The target is a toxin from Sphingomonadales.

Target sequence: MRLELSRKAKADLDDIRDYSVQRFGEARAILYLDPIEQAFRRILQFPESGASRSDLSTELRSISVGRHRLYYRVYAERVRIVRILHHAMEIERHL

Starting antibody Fv, numbered sequentially along each chain (H: marks heavy-chain residues, L: light-chain residues, and target residues have no prefix): VH: QVQLVQSGAEVKKPGASVKVSCKASGYIFPGYEINWMRQAPGQGLEWMGWIYPLVRMSTYADKFQGRVTFTLDTSISTAYMELSRLRSDDTAVYYCARGKHSPTSESIDYWGQGTLVTVSS VL: DVVMTQSPLSLPVTLGQPASISCRSSQSLLYNEGYYALHWYLQKPGQSPQLLIYLASKRASGVPDRFSGSGSGTDFTLKISRVEAEDVGVYYCMQGLEYPDTFGQGTKLEIK

In silico complex, binder last:
């Protein structure tokens, strides 16, 4: 099972890092993102543990990490992280 | 200031492998991805993929999937690109580059000096 | 893959005159509201590429204001208001919206 990061999810991650760097400095920003990396590994280990969000898009699942939600899909040989959005954002506008 | 310094030119035979190093300085290395590009003589630029220490992931362009491997040694702030089963059309200058620090987009802003890899029998 | 098409491919220009380079993408490069994932690079002879413009219109640090970028959707333009000798090289547009990242074919700017 492989983990993939969509282009939009990569951009989401970069935005989170850059925001944190501006607020807290580079070293703290990198540590702030550790929970997201840990969630990626957990999703790989238990791909179907996230809540189903088929209401939003076919095969979509989500998991909360701090103030963010990870949205992902499970395929036969891989898991794709689709978005990483702040919990205050409306997912329908950002899918 | 951000700087990426690459290993020197290499001459290889078809079927061999090459490993290019890219040593980064001037920023906190694990926080940003390293992109790899190549440019064949007289040709344009081609993106090969990236490695991102922060999330311990790599992405490879489909063309290179199965032949290229990106690795890191974070203790010396160095990224590596290894390309296997070399062919003569792999002759190119290979570049490493860091993603641009931007709150809203991804671009590639700091480039290494390039490493010429020549594949000839 | 997103195809990036540049025109012209060769651009001879008289010193002090304006220059314009077009880049067209096979799909919209809209990244989020108001931002396009389109970037411009200059590769001077014998050098690695350097970033000139990011997000279609933002100048990179140290880039003279005679360089400007514009465009939206699928159509983008790099302009040089007055070409100087140091502007010689190959100009590339790049999209950063979809993997794989892709470059235009390049526009070789020369002084005639």
């Amino acid at each position: 099972m492989r983990l993939e990061l969509s282009r939009k999810a990569k951009a989401d991650l970069d935005d989170i890092r850059d925001y944190s760097v501006q607020r807290f400095g580079e070293a703290r920003a990198i540590l702030y993102l550790d929970p997201i990396e840990q969630a990626f590994r957990r999703i790989l280990q238990f791909p179907e543990s996230g809540a189903s969000r088929s209401d939003l898009s076919t095969e979509l699942r989500s998991i909360s990490v701090g103030r963010h939600r990870l949205y992902y899909r499970v395929y036969a040989e891989r898991v794709r992280i689709v978005r990483i959005l702040h919990h205050a954002m409306e997912i329908e506008r950002h899918l | 200031q951000v700087q990426l310094v690459q290993s020197g030119a290499e001459v290889k035979k078809p079927g061999a492998s090459v490993k290019v190093s890219c040593k980064a300085s001037g920023y906190i290395f694990p926080g940003y991805e390293i992109n790899w590009m190549r440019q064949a003589p007289g040709q344009g630029l081609e993106w090969m993929g990236w490695i991102y220490p922060l999330v311990r992931m790599s992405t490879y362009a489909d063309k290179f999937q199965g032949r290229v491997t990106f690795t890191l040694d974070t203790s010396i702030s160095t990224a590596y690109m290894e390309l296997s089963r070399l062919r003569s059309d792999d002759t190119a200058v290979y570049y490493c580059a860091r993603g641009k620090h931007s709150p809203t987009s991804e671009s590639i802003d700091y480039w290494g000096q390039g490493t010429l890899v020549t594949v000839s029998s | 893959d997103v195809v990036m098409t540049q025109s012209p491919l060769s651009l001879p220009v008289t010193l002090g005159q304006p220059a314009s380079i077009s880049c067209r993408s096979s799909q919209s490069l809209l990244y989020n509201e108001g931002y396009y994932a389109l970037h411009w690079y200059l590769q001077k002879p014998g050098q690695s590429p350097q970033l000139l413009i990011y997000l279609a219109s933002k100048r990179a640090s140290g880039v003279p204001d005679r360089f400007s970028g514009s465009g939206s959707g699928t159509d983008f333009t790099l302009k040089i208001s007055r070409v100087e000798a140091e502007d010689v090289g190959v100009y590339y547009c790049m999209q950063g919206l979809e993997y794989p990242d892709t470059f235009g074919q390049g526009t070789k700017l020369e002084i005639k």

Every structure and outcome here reflects a computed view of the interface, and none comes from an experiment.

## Variant 1: L:Asp101Ile

L:Asp101Ile removes a CDR-L3 carboxylate that forms a salt bridge with the target's Arg7. The calculation is indifferent, and the starting design remains the reference. The isoleucine makes no lasting target contact, so the salt bridge appears dispensable in this background.

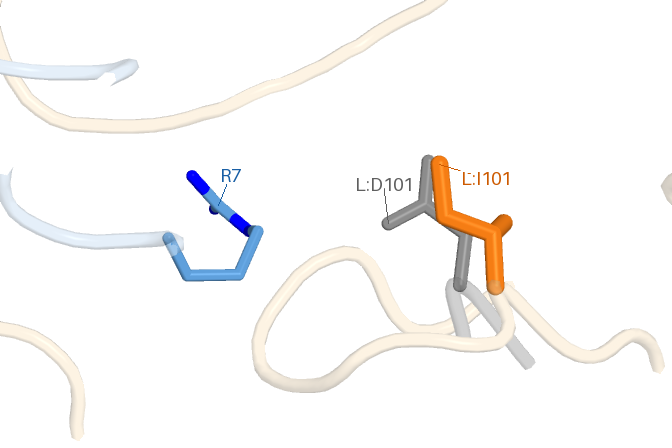
L:Asp101Ile beside target Arg7, with the old side chain gray, the new one orange and the target blue. Throughout, dashed lines are the polar contacts of just the one model drawn; some don't hold up in repeat predictions, and the text doesn't count them.

## Variant 2: H:Val55Ile

H:Val55Ile enlarges a CDR-H2 side chain that rests against Leu13 and Phe40. The mutation is favored and enters the reference. Isoleucine keeps both contacts and adds a backbone hydrogen bond to Arg41. Fuller packing of this hydrophobic patch may outweigh the loss of the H:Tyr52 hydrogen bond to Asp14 and the H:Glu106 salt bridge with Lys10.

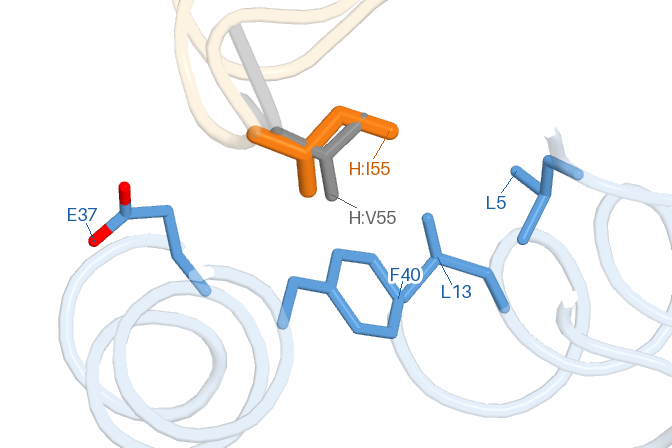
H:Val55Ile with target Leu5, Leu13, Glu37 and Phe40.

## Variant 3: H:Pro30Val

H:Pro30Val replaces a CDR-H1 proline that has no persistent target contact. The calculation disfavors it. Valine only grazes the target's Ile30, probably too little to repay the loss of proline's restraint on the loop.

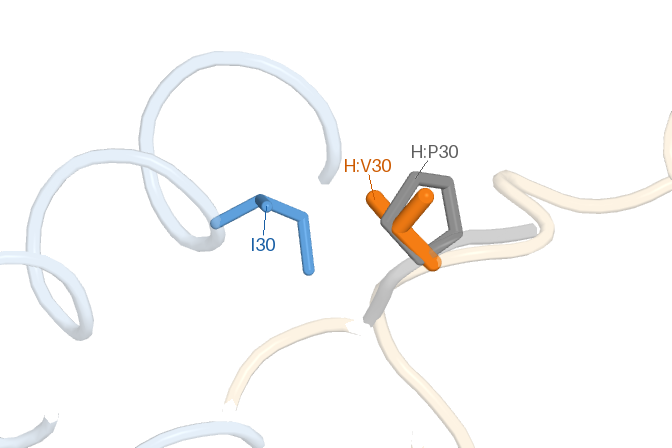
H:Pro30Val near target Ile30.

## Variant 4: H:Met57His

H:Met57His alters the CDR-H2 residue lying along the target strand at Leu3, Glu4 and Leu5. This variant is strongly disfavored. Histidine reaches only Leu3, and the H:Tyr32 hydrogen bond to Glu26 disappears. A flexible, nonpolar chain seems to follow the strand better than a polar ring.

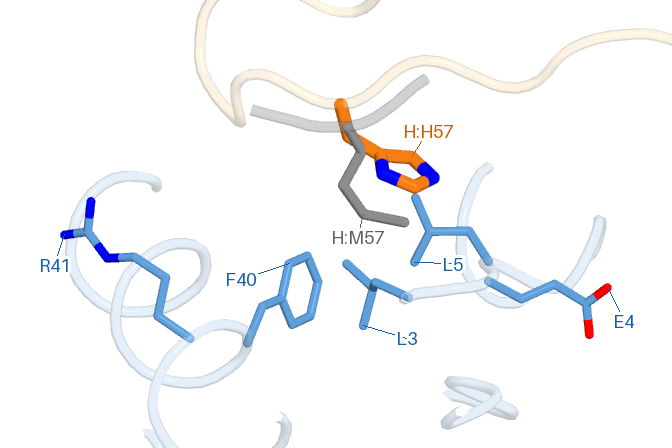
H:Met57His with target Leu3, Glu4, Leu5, Phe40 and Arg41.

## Variant 5: H:Arg56Asn

In the reference, H:Arg56 of CDR-H2 leans against Arg41. Shortening it with H:Arg56Asn is disfavored. Asparagine has no stable target contact, suggesting that arginine's reach is useful even beside another positive charge.

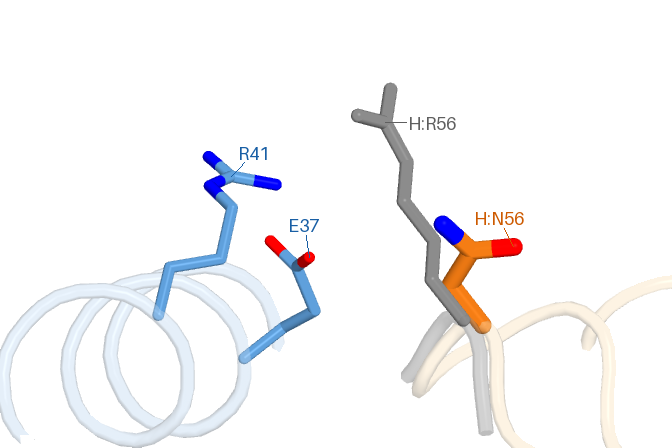
H:Arg56Asn near target Glu37 and Arg41.

## Variant 6: H:Tyr52Ala

H:Tyr52Ala strips away a CDR-H2 side chain that packs against Lys10 and Leu13 and hydrogen-bonds to Arg17. The calculation disfavors it heavily. Alanine keeps none of these contacts, and although H:Leu54 now meets Arg17, H:Ile28 loses its backbone bond to Glu26 and its packing with Ala27 and Ile30. The tyrosine may therefore help seat the neighboring loop too.

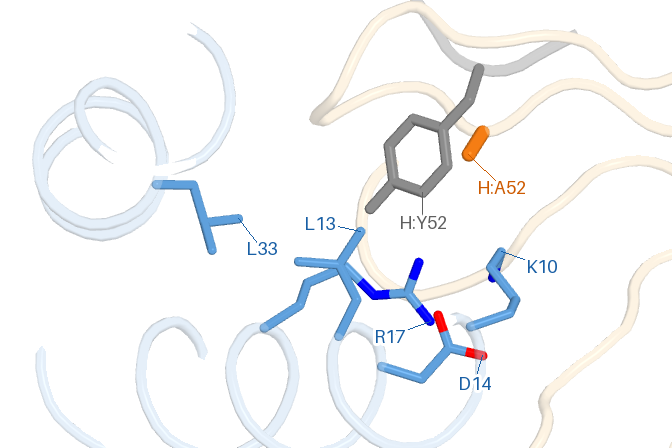
H:Tyr52Ala among target Lys10, Leu13, Asp14, Arg17 and Leu33.

## Variant 7: H:Tyr32His and H:Tyr52Asp

H:Tyr32His changes a CDR-H1 ring that lies against Arg17 and hydrogen-bonds to Glu26, while H:Tyr52Asp replaces the ring contacting Lys10, Leu13 and Arg17. Together they are disfavored. Histidine merely brushes Arg17 and gives up Glu26. Aspartate forms salt bridges with Lys10 and Arg17, but loses Leu13 and sits near the like-charged Asp14. The new ion pairs apparently fall short of what is lost, though this variant cannot apportion the cost.

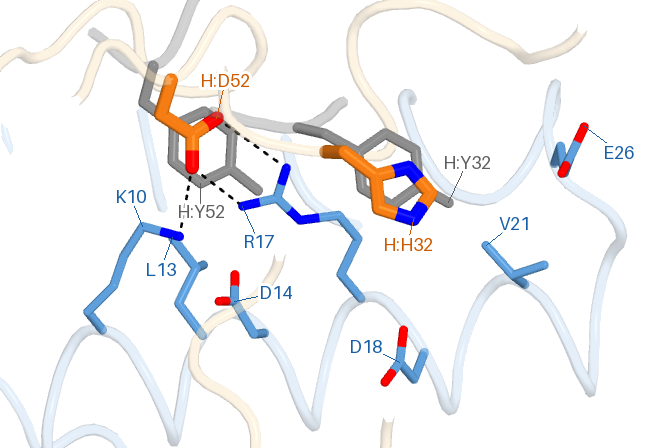
H:Tyr32His and H:Tyr52Asp with target residues including Lys10, Leu13, Asp14, Arg17 and Glu26.

## Variant 8: H:Tyr52Phe

H:Tyr52Phe retains the ring that meets Lys10 and Leu13 but removes the hydroxyl that bonds to Arg17. It is strongly disfavored. The prediction settles on no reliable arrangement of the complex, so new contacts cannot be read. The result suggests that a ring needs its polar tip here.

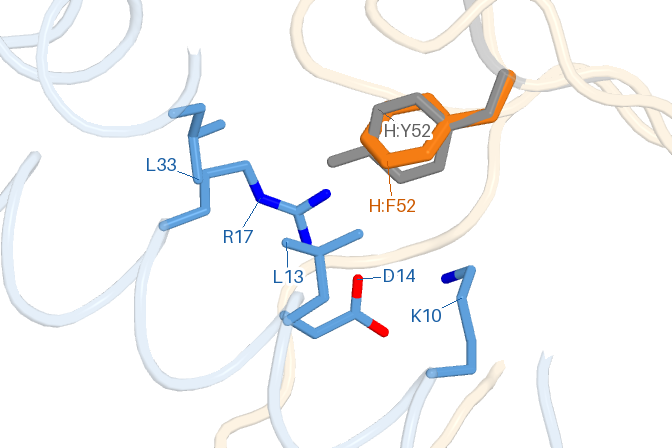
H:Tyr52Phe with target Lys10, Leu13, Asp14, Arg17 and Leu33.

## Variant 9: H:Tyr32Arg and H:Ile55Val

H:Tyr32Arg replaces the partner of Arg17 and Glu26, and H:Ile55Val reverts the residue touching Leu13, Phe40 and Arg41. The calculation disfavors the pair. Arginine loses the tyrosine's contacts and brings positive charge near Arg17, while valine keeps the hydrophobic contacts without the backbone bond to Arg41. Repulsion and the undoing of an earlier gain could both contribute.

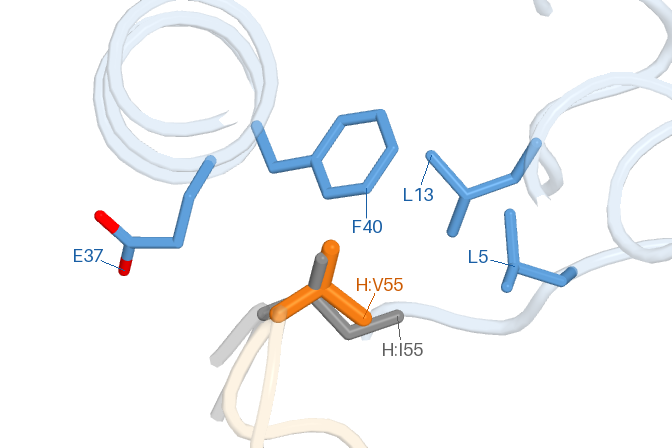
H:Ile55Val with target Leu5, Leu13, Glu37 and Phe40.

## Variant 10: H:Tyr52Asp

H:Tyr52Asp now appears alone, replacing the tyrosine that engages Lys10, Leu13 and Arg17. It is disfavored, though less severely than alanine or phenylalanine. Aspartate again pairs with Lys10 and Arg17, close to Asp14 and without Leu13, and the hold of H:Ile28 loosens. A polar link to Arg17 plausibly softens the loss, but of the residues tried only tyrosine combines that link with packing against Leu13.

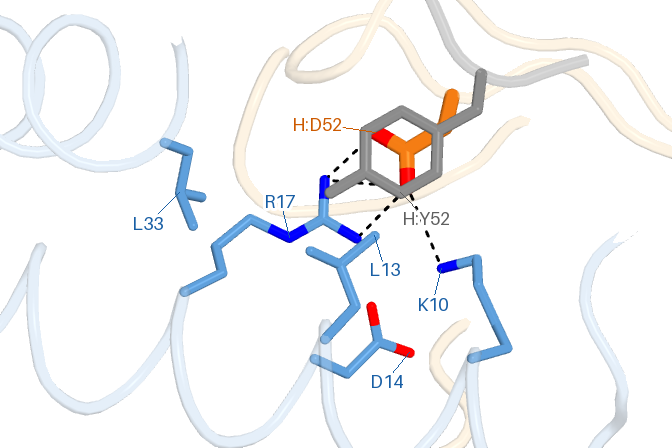
H:Tyr52Asp among target Lys10, Leu13, Asp14, Arg17 and Leu33.

## Variant 11: H:His101Lys

H:His101Lys puts a positive charge at a CDR-H3 position in only glancing contact with Arg17 and Asp18. The calculation favors it, and it is carried forward. Lysine just skims Asp14, but elsewhere H:Tyr32 gains packing with Glu26, L:Tyr31 hydrogen-bonds to Asp12, and L:Asn32 to Arg83. The charge may complement this acidic stretch of helix, with much of the benefit arising indirectly.

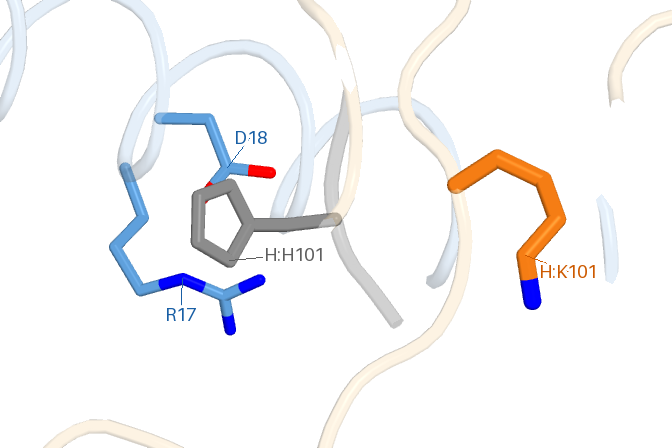
H:His101Lys near target Arg17 and Asp18.

## Variant 12: H:Gly99Glu

H:Gly99Glu adds an acidic side chain to CDR-H3 where glycine has no sustained target contact. It is disfavored by a wide margin. Glutamate forms a salt bridge with Lys10, but the antibody shifts on the target and H:Ile28 loses contacts with Glu26, Ala27 and Ile30. There is probably too little room for this side chain in the reference arrangement.

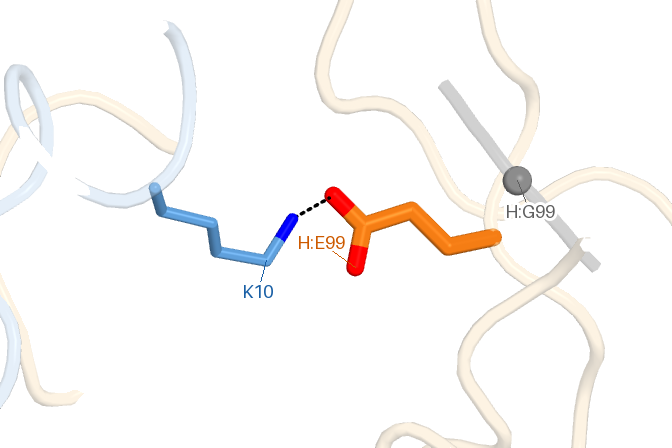
H:Gly99Glu beside target Lys10.

## Variant 13: H:Glu33Asp and L:Leu97Val

H:Glu33Asp shortens a CDR-H1 acid that pairs with Lys10 near Asp14, and L:Leu97Val trims a CDR-L3 residue lightly touching Arg7 and Lys8. The combination is favored and becomes the reference. Aspartate preserves the salt bridge, still near Asp14, and valine settles against Lys8. H:Lys100 now meets Asp18, H:Ser105 meets Gln22, and L:Leu30 gains a backbone bond to Lys8 as L:Gly96 loses its own to Arg7. Shorter side chains may allow a closer fit, but neither mutation can be credited alone.

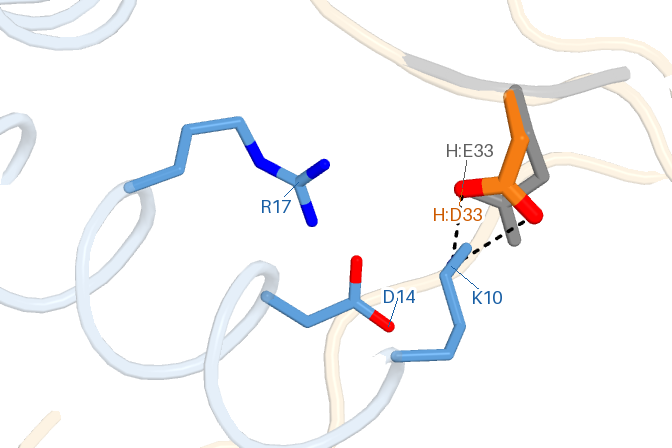
H:Glu33Asp with target Lys10, Asp14 and Arg17.

## Variant 14: L:Asp101Ser

L:Asp101Ser removes the acid that both packs against Arg7 and forms a salt bridge with it. The calculation strongly disfavors this change. Serine holds no target contact, the binding orientation moves, and H:Ile28 again loses contacts. Since isoleucine is tolerated here in the starting design, the lost charge alone is an incomplete explanation. Either the background or the choice of replacement may matter, and the contacts do not settle which.

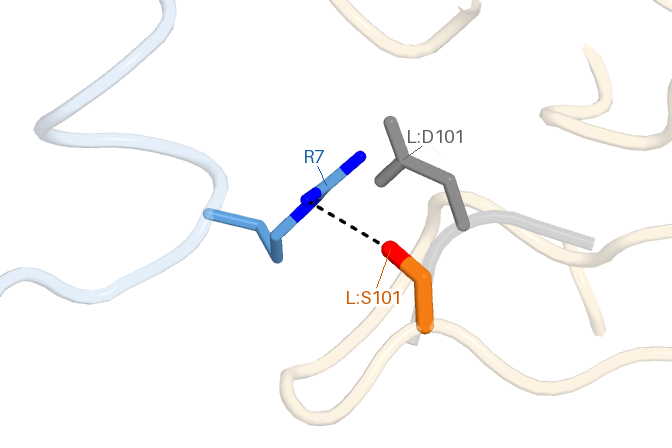
L:Asp101Ser beside target Arg7.

## Variant 15: H:Tyr32Asp

H:Tyr32Asp substitutes a small acid for the ring that lies against Arg17 and Glu26 and hydrogen-bonds to the latter. It is heavily disfavored. Aspartate gains a salt bridge with Arg17 but loses Glu26, and the complex rearranges at the expense of the H:Ile28 contacts. Tyrosine likely suits this site because it can engage both oppositely charged neighbors.

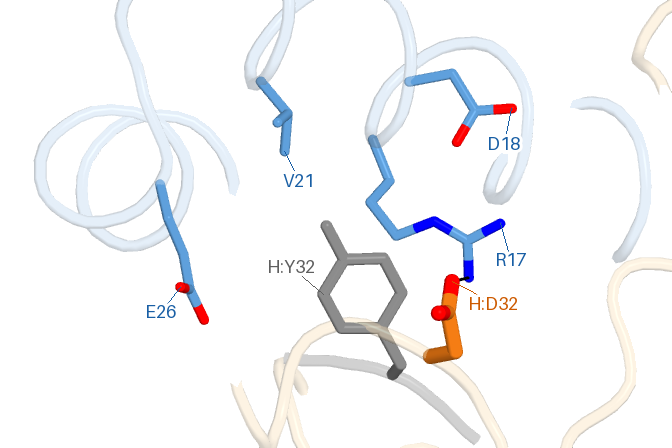
H:Tyr32Asp with target Arg17, Asp18, Val21 and Glu26.

## Variant 16: H:Ile28His

H:Ile28His changes the CDR-H1 residue that covers Glu26, Ala27 and Ile30 and makes a backbone hydrogen bond to Glu26. The calculation disfavors it. Histidine retains all but the Ala27 contact, while H:Ile55 loses its bond to Arg41 and H:Lys100 its packing with Asp18. A branched, nonpolar side chain seems the better match for this helix surface.

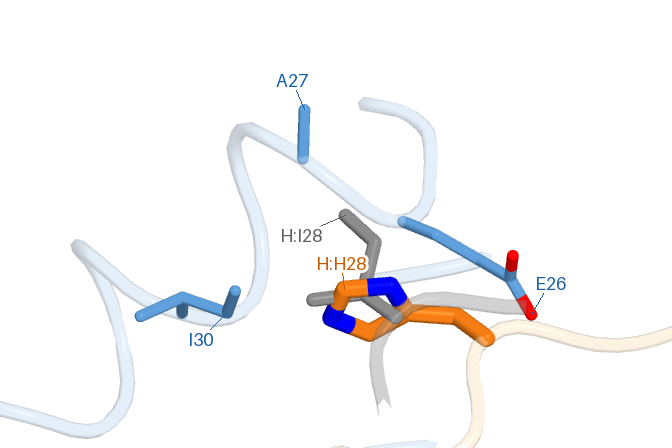
H:Ile28His against target Glu26, Ala27 and Ile30.

## The resulting design

The best design is variant 13, carrying H:Glu33Asp, H:Val55Ile, H:His101Lys and L:Leu97Val. The calculation strongly favors it over the start and predicts its interface with confidence.

Final sequence: VH: QVQLVQSGAEVKKPGASVKVSCKASGYIFPGYDINWMRQAPGQGLEWMGWIYPLIRMSTYADKFQGRVTFTLDTSISTAYMELSRLRSDDTAVYYCARGKKSPTSESIDYWGQGTLVTVSS VL: DVVMTQSPLSLPVTLGQPASISCRSSQSLLYNEGYYALHWYLQKPGQSPQLLIYLASKRASGVPDRFSGSGSGTDFTLKISRVEAEDVGVYYCMQGVEYPDTFGQGTKLEIK

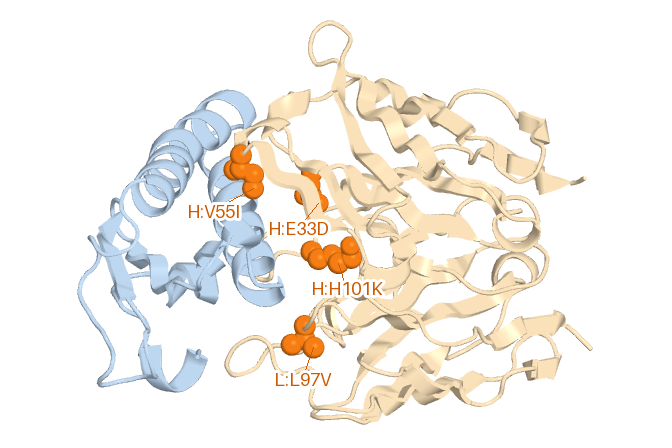
The whole final complex, with the target pale blue, the binder pale orange and side chains that differ from the start as orange spheres.

## What this target wants

The predictions favor tyrosines at H:52 and H:32, which combine packing with hydrogen bonds to Arg17 and Glu26 respectively. Around them, nonpolar side chains are preferred: H:Ile28 against Ala27 and Ile30, H:Ile55 against Leu13, and flexible H:Met57 along the strand from Leu3 to Leu5. H:Pro30 and H:Gly99 are worth keeping, probably for loop shape and space.

Among charged residues, the calculation favors a long arginine at H:56, which pairs with Glu37 in the final model, and lysine at H:101. H:Asp33 facing Lys10 and L:Val97 against Lys8 are supported only as a pair. L:Asp101 is best retained opposite Arg7 in the final background.

The predictions argue against histidine at H:28 or H:57 and against trading either tyrosine for an ion pair. Acids at H:32, H:52 and H:99 all create salt bridges yet are disfavored, and each costs H:Ile28 contacts, so a new interaction should be judged together with what it displaces elsewhere.